Side-chain preferences of a nanobody against the phosphatase-like domain of a beta-lactamase hydrolase-like protein

The surface covered by the nanobody was a patchwork of loops and helices on the target, a beta-lactamase hydrolase-like protein containing a phosphatase-like domain. Polar and charged side chains lay there beside a small hydrophobic patch. All structures and binding outcomes described here came from computation, not experiment.

Target sequence: MDIRKIDDSISVAPQIAIEDVAEIARLGFRTLVANRPDQEESGQPAMADIEAAAKEQGLDWVYMPVESGNITDQDVERFAPMIRDAEKPVLAFCRSGTRCTVLWALSSARDHQPEEILSRARNAGYDITGLIPRLMQQAGKR

Starting nanobody: QVQLQESGGGLVQAGGSLRLSCAASGNTSSLEFMGWYRQAPGKEREFVAAITNRGSTNYADSVKGRFTISRDNAKNTVYLQMNSLKPEDTAVYYCASNYGEYWGQGTQVTVSS

In silico complex, binder last:
């Protein structure tokens, strides 16, 4: 299991196994978010099984899938209030953690400068420099 | 779900030019972002250039004015034209899609002085 901390409120990860959920709870996470569609890849754990494991551990579960190459402004608008209102700390996962990181970055653009957002993503292992034009567009919607 | 294949690397003298290509296959209907990164020996991978499906581009400061990224959506291929090459451009160049979710295997560029 490869948890990548963005800040005190949210961490991201690649696809987790059903068996990882107990350790996620033990580490103190309160909300588990899936940003990956069910059945995206052969051999992928079913989201229903991860959900069942999360509920057994007392974690809040959010299923908010997005398509890797098509993260829309509507997706960002749905993600922002969900993360704001979720019990912290949050663990979000997708295939590689990249979708989760992009969603977090775009939802943070109104509150933080692009340099800070890029720095936090890089410390978590994600270079999203190519997202700068879109981050600036989101910041202009303040 | 996306496979990326780079080509066009090689050995070139300082001041010369190279053109890299990256062909995407698989689920290419969702390629809203494609870009190039590079990694020199003993250094971390760094961003070079990116282009969106609408043609918006972004470049690292170290390559602005020398490198041009372009895209052929009909061929699902992105290109990096590298002009005025310097020895410090020597690296393995990686194609990436979807902000780094998918990566190619890399192509070596070596710039001799």
């Amino acid at each position: 299991m490869d948890i990548r901390k963005i800040d005190d409120s949210i961490s991201v990860a690649p696809q987790i196994a059903i068996e990882d959920v107990a350790e996620i709870a033990r580490l103190g996470f309160r909300t588990l978010v899936a940003n990956r569609p069910d059945q995206e890849e052969s051999g992928q754990p079913a989201m229903a099984d991860i959900e069942a494991a999360a509920k057994e551990q007392g974690l809040d579960w959010v299923y908010m899938p997005v398509e890797s190459g098509n993260i829309t402004d509507q997706d960002v608008e749905r993600f922002a209030p969900m993360i704001r209102d979720a019990e912290k700390p949050v663990l979000a996962f997708c295939r590689s953690g990249t979708r989760c990181t992009v969603l977090w970055a775009l939802s943070s653009a109104r509150d933080h400068q692009p340099e800070e957002i890029l720095s936090r993503a890089r410390n978590a292992g994600y270079d999203i420099t190519g997202l700068i034009p879109r981050l600036m567009q989101q910041a202009g919607k303040r | 779900q996306v496979q990326l294949q780079e080509s066009g690397g090689g050995l070139v003298q300082a001041g010369g030019s190279l053109r890299l290509s990256c062909a995407a296959s698989g689920n290419t209907s969702s390629l809203e972002f494609m870009g190039w990164y590079r990694q020199a020996p003993g250094k971390e991978r760094e961003f070079v250039a990116a282009i969106t499906n609408r043609g918006s581009t972004n470049y690292a400061d170290s390559v602005k004015g020398r490198f041009t990224i372009s895209r052929d959506n009909a061929k699902n291929t992105v290109y990096l034209q590298m002009n005025s090459l310097k020895p410090e451009d020597t690296a393995v160049y990686y194609c990436a899609s979807n902000y780094g979710e998918y990566w190619g295997q890399g192509t070596q560029v070596t710039v001799s002085s």

Numbering ran sequentially along each chain, not by an antibody scheme. Initially, the binder's CDR3 lay against the target's Ser68 and Arg95 loops and its helical Thr98, Arg99, Val102, Gly130 and Leu131. CDR1 met target Glu67, Gly69 and Gly130, while CDR2 and the framework reached along Asp127 to Pro133. Each mutant was compared with the parent sequence, the best design up to that point.

Carrying Glu32→His in CDR1 and Tyr99→Leu in CDR3, the binder was predicted to bind far worse than the parent sequence, and could not be placed reliably. Its Glu32 had rested on target Gly69, and its Tyr99 on Val102, Gly130 and Leu131. Leucine may have covered that hydrophobic patch less well than a ring, but neither mutation was tested alone.

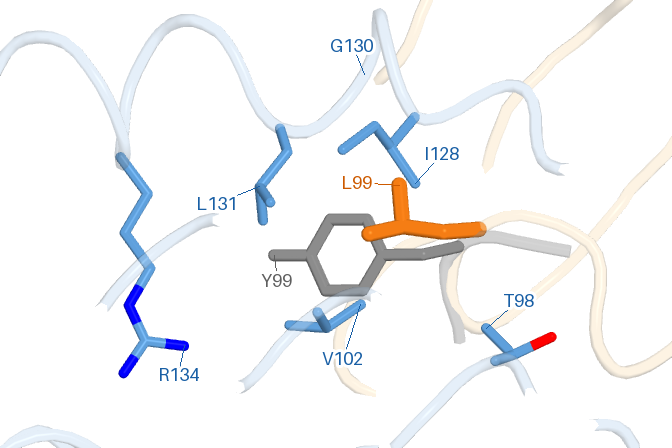
Tyr99→Leu near target Val102, Gly130 and Leu131, with the old side chain gray, the new one orange and target residues blue. Only one of the repeated predictions is pictured each time, with dashes for its possible hydrogen bonds; the description keeps to bonds found in a majority of the models.

When Glu101→Ala was introduced in CDR3, the prediction was much looser binding, with no dependable pose. The glutamate had formed a salt bridge with target Arg99, hydrogen-bonded to Ser68 and packed against Thr98, while its backbone bonded to Arg95. Alanine offers neither charge nor side-chain hydrogen bonds, so the carboxylate appeared to be an anchor.

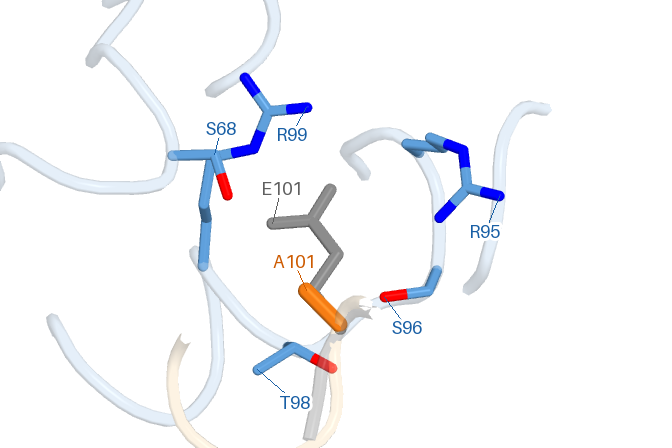
Glu101→Ala, laid onto the earlier pose, near target Ser68, Arg95 and Arg99.

Edited by Glu101→Asp, the binder was expected to bind the target more strongly. Aspartate kept the glutamate's contacts and added a hydrogen bond to target Ser96 and a salt bridge with Arg95. The shorter side chain apparently placed the same charge where both arginines could reach it. This mutant became the parent sequence.

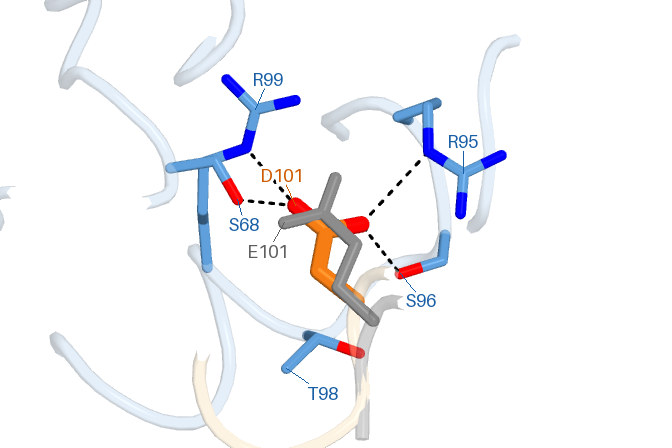
Glu101→Asp among target Ser68, Arg95, Ser96 and Arg99.

The computed affinity of the CDR1 mutant Ser30→Asn was higher than that of the parent sequence. Serine had hydrogen-bonded to target Glu67 and lain against Glu67 and Gly69, whereas asparagine kept only the Gly69 contact. The contacts did not explain the gain. Asn30 was carried forward.

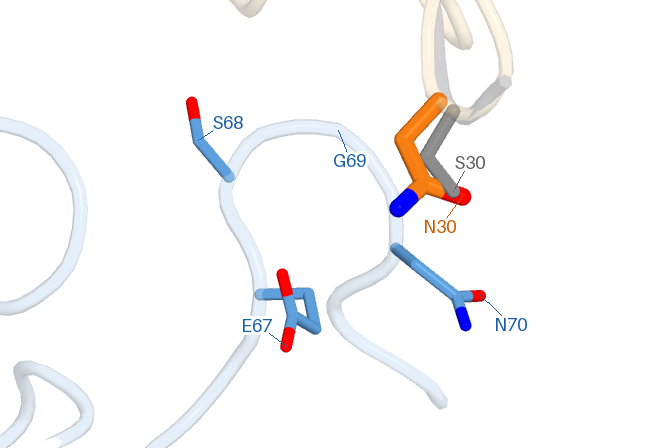
Ser30→Asn beside target Glu67 and Gly69.

Introducing the reversion Asp101→Glu lowered the predicted affinity. Glutamate still paired with target Arg99 but gave up the Arg95 salt bridge and the Ser96 hydrogen bond, and binder Asn98 lost its packing against Ser68. In this background the extra methylene seemed to fit less well, and Asp101 was retained.

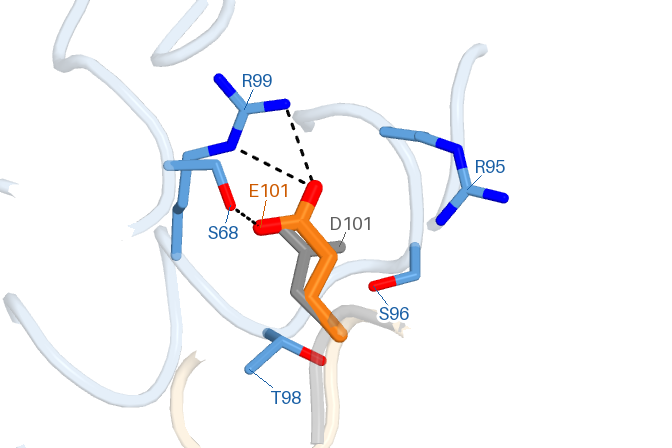
Asp101→Glu near target Arg95, Ser96 and Arg99.

With Asn58→Thr in CDR2 and Gly100→Thr in CDR3, the binder was predicted to bind better. Position 58 went from resting on target Pro133 to merely brushing it, Thr129 and Gly130. Where glycine had only grazed target Thr98, Thr100 hydrogen-bonded to it through both side chain and backbone. Backbone hydrogen bonds also appeared between binder Asp101 and target Thr98, and between binder Gln1 and target Glu40. The new bonds suggested a better-seated CDR3, although the mutations were not separated. Both entered the parent sequence.

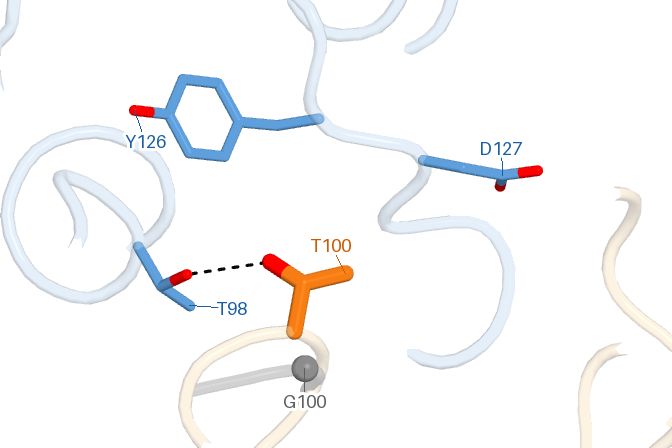
Gly100→Thr near target Thr98, Tyr126 and Asp127.

Carrying Glu32→Lys, the binder was modelled as binding far worse. In the parent sequence, Glu32 lay against target Gly69 and formed a salt bridge with Arg134. Lysine lost the bridge and scarcely reached Gly69, while binder Gln1 and Asn30 lost contacts with target Glu40 and Asn70, respectively. A positive charge was probably ill suited to a site beside an arginine.

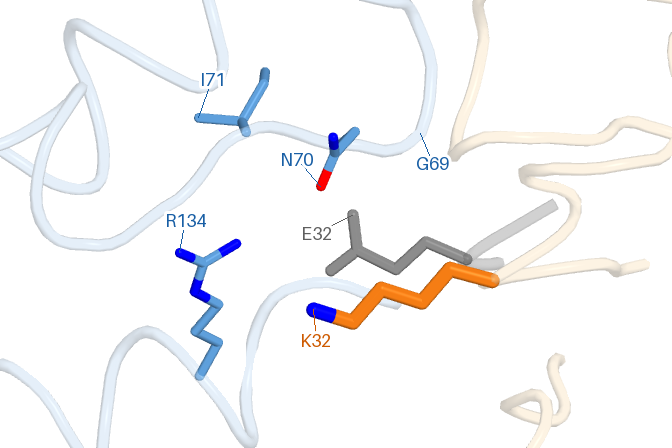
Glu32→Lys near target Gly69 and Arg134.

When Asn98→Arg and Asp101→Leu were introduced together in CDR3, much looser binding was predicted, and no credible pose emerged. Binder Asn98 had hydrogen-bonded to target Ser68 and nestled against Ser68 and Gly69. Arginine brought bulk and positive charge to an already basic region, and leucine could not replace the salt bridges of Asp101. Either might have been responsible.

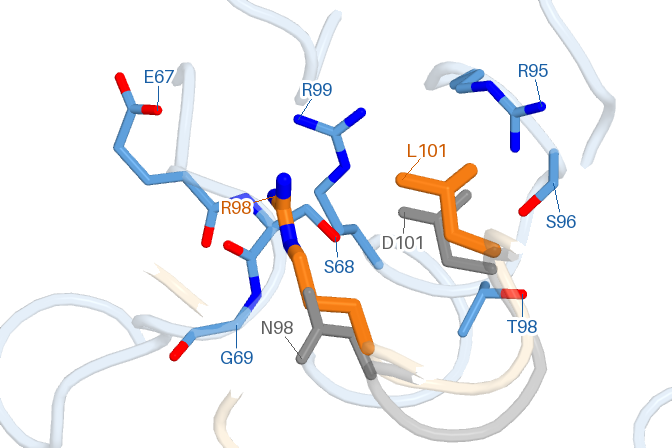
Asn98→Arg and Asp101→Leu, laid onto the earlier pose, near target Ser68, Gly69, Arg95 and Arg99.

Edited by Phe33→Trp in CDR1, the binder was expected to bind less strongly. Tryptophan lay on target Gly130, as phenylalanine had, and added a hydrogen bond to its backbone. However, binder Glu32 came away from target Gly69, and binder Asp101 lost its backbone bond to target Thr98. The larger ring may have won a local bond by displacing other parts of the interface.

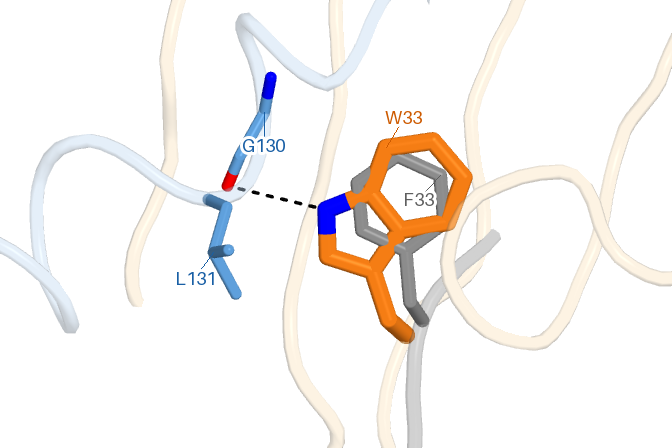
Phe33→Trp beside target Gly130 and Leu131.

The predicted affinity of the CDR3 mutant Tyr102→Ser was lower than the parent's. The tyrosine had lain against target Arg95, and serine exchanged that packing for a hydrogen bond. Binder Gln1 also lost its hold on target Glu40 and Glu41, as did Asn30 on Asn70. An aromatic face suits the long, flat-ended side chain of arginine, and a small hydroxyl was apparently a poor substitute.

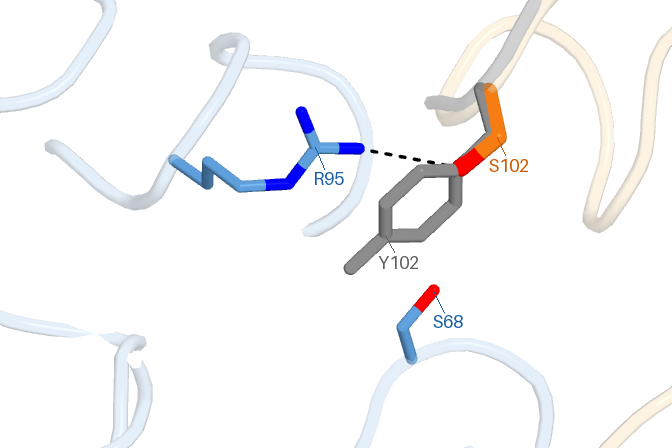
Tyr102→Ser near target Arg95 and Ser68.

Introducing Asn30→Leu reduced the computed affinity. Asparagine had by now settled against target Gly69 and Asn70, whereas leucine made only glancing contact with Glu67 and Gly69. The bonds from binder Gln1 to target Glu40 and from binder Asp101 to target Thr98 also disappeared. This polar loop probably offered little to a hydrophobic side chain.

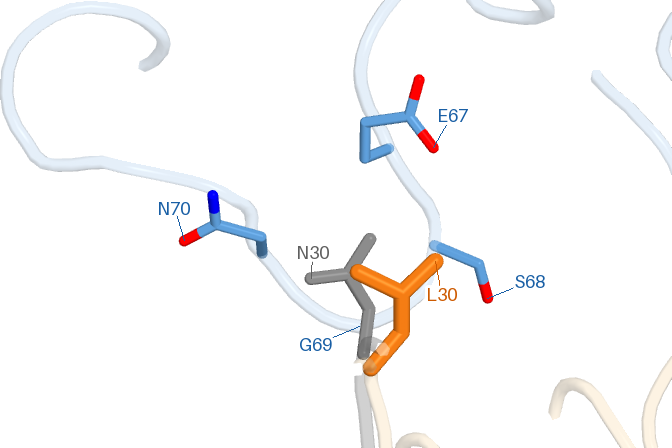
Asn30→Leu beside target Glu67, Gly69 and Asn70.

With Asp101→Glu made again, now alongside Thr58 and Thr100, the binder was predicted to bind about equally well. This time glutamate kept the salt bridges with target Arg95 and Arg99 and the hydrogen bond to Ser96, though not those to Ser68 and Thr98. The cost of the longer acid thus seemed to depend on whether its surroundings let it reach both arginines. The parent sequence kept Asp101.

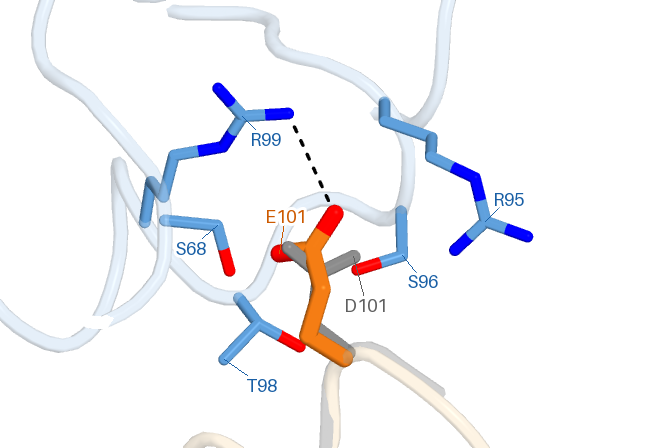
Asp101→Glu among target Ser68, Arg95, Ser96, Thr98 and Arg99.

Carrying Asn98→Gln and Asp101→Trp, the binder was predicted to bind far worse, and its position became uncertain. Glutamine lengthened the amide that had bonded to target Ser68, and tryptophan put a bulky, neutral ring in place of the charge paired with Arg95 and Arg99. Losing the acid could have sufficed, so glutamine could not be judged separately.

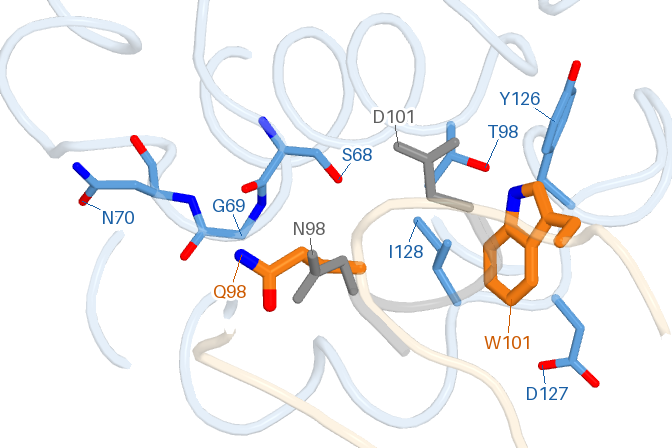
Asn98→Gln and Asp101→Trp, laid onto the earlier pose, near target Ser68, Gly69, Thr98 and Asp127.

When Asn98→Phe was introduced alone, the calculation pointed to much looser binding, again without a trustworthy pose. Phenylalanine could not reproduce the side-chain hydrogen bond to target Ser68 and was probably too large to sit against Gly69. Binder position 98 therefore appeared to matter even with Asp101 intact.

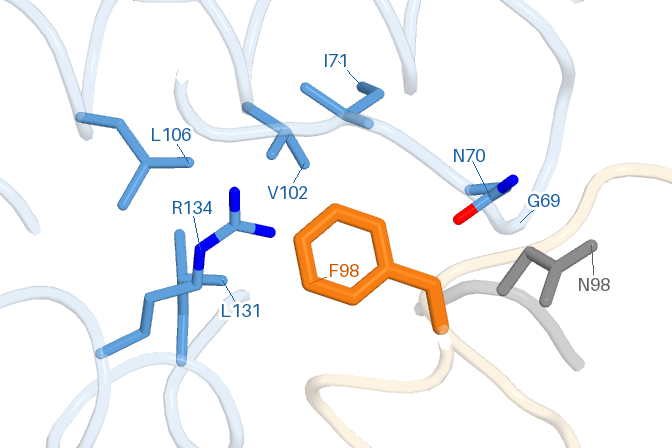
Asn98→Phe near target Gly69, Val102 and Leu131.

Edited by Thr58→Ser and Asp101→Ser, the binder was expected to bind far less strongly, and no reliable complex was obtained. Binder Thr58 had only skimmed target Thr129, Gly130 and Pro133, whereas Asp101 had been paired with Arg95 and Arg99. Serine can hydrogen-bond but carries no charge, making position 101 the likelier cause, although this mutant did not isolate it.

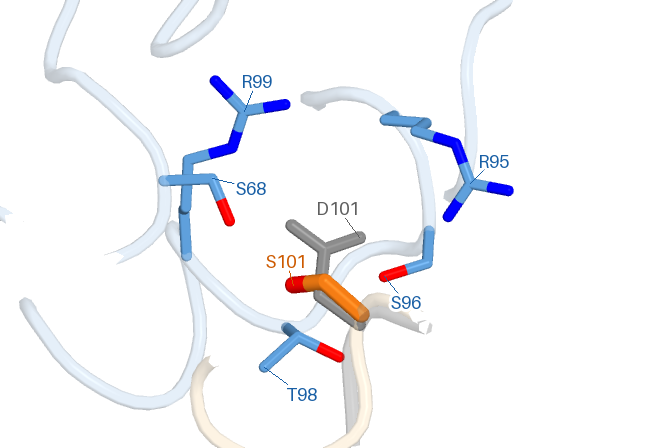
Asp101→Ser, laid onto the earlier pose, near target Arg95, Ser96 and Arg99.

The modelled affinity of the mutant combining Asp101→Glu and Tyr102→Phe was lower than the parent's. Phenylalanine preserved the packing against target Arg95. Glutamate kept the Arg99 salt bridge but lost the bridge to Arg95 and the bonds to Ser96 and Thr98, and it approached the like charge of target Glu40. Since glutamate alone had been tolerated in this parent, removing the neighbouring hydroxyl may have altered how the acid settled.

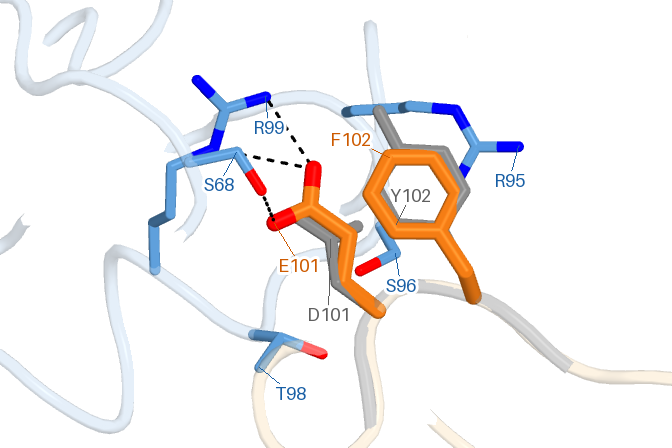
Asp101→Glu and Tyr102→Phe near target Arg95, Ser96 and Arg99.

Introducing Phe33→Tyr in CDR1 and Ser56→Val in CDR2 raised the predicted affinity. Valine packed against target Pro133, which serine had hardly reached. Tyrosine made lighter contact with target Gly130 than phenylalanine had, and binder Asn30 drew away from target Asn70. Hydrophobic contact with the proline ring was a plausible source of the gain, but neither mutation was tested alone. Both were kept.

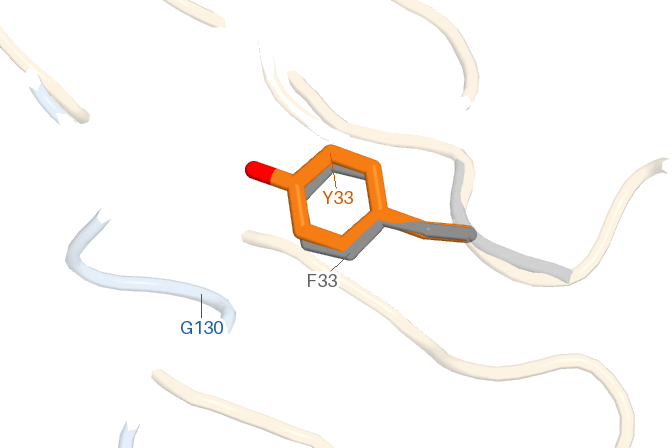
Phe33→Tyr beside target Gly130.

This mutant was the best design overall, with a confidently modelled interface and far better predicted binding than the starting nanobody. It carried Ser30→Asn, Phe33→Tyr, Ser56→Val, Asn58→Thr, Gly100→Thr and Glu101→Asp.

Final nanobody: QVQLQESGGGLVQAGGSLRLSCAASGNTSNLEYMGWYRQAPGKEREFVAAITNRGVTTYADSVKGRFTISRDNAKNTVYLQMNSLKPEDTAVYYCASNYTDYWGQGTQVTVSS

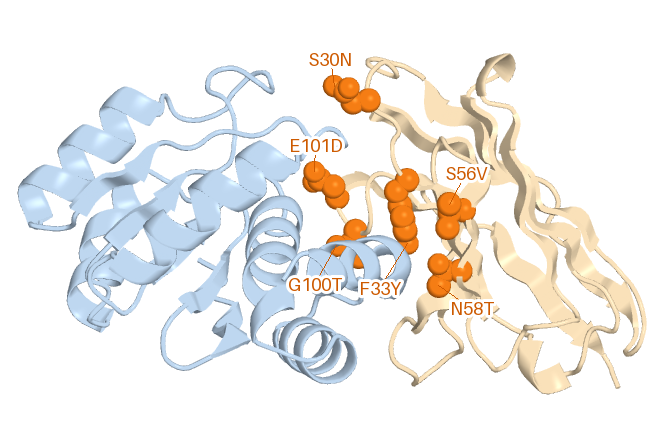
The final complex, with the target pale blue, the binder pale orange and side chains that differ from the start as orange spheres.

The predictions favored, above all, an acid at binder position 101, facing target Arg95 and Arg99 and bonding to Ser68 and Ser96. Aspartate did this most consistently, while glutamate depended on its surroundings. They also favored a small amide at binder position 98 against target Ser68 and Gly69, an acid at 32 near target Arg134, asparagine at 30 beside the Gly69 loop, and tyrosine at 102 against target Arg95. Support was less direct for binder Tyr99 over the target's hydrophobic patch, Thr100 bonding to target Thr98 and Val56 on target Pro133, as well as for Tyr33 and Thr58, because each was varied only in combination. Framework Tyr37 and Phe47 held target Asp127, Thr129 and Gly130 but were never tested.

The predictions disfavored neutral residues at binder position 101, bulk at 98, lysine at 32, leucine at 30, tryptophan at 33 and serine at 102. At those last two positions, a new hydrogen bond did not make up for the contacts that were lost.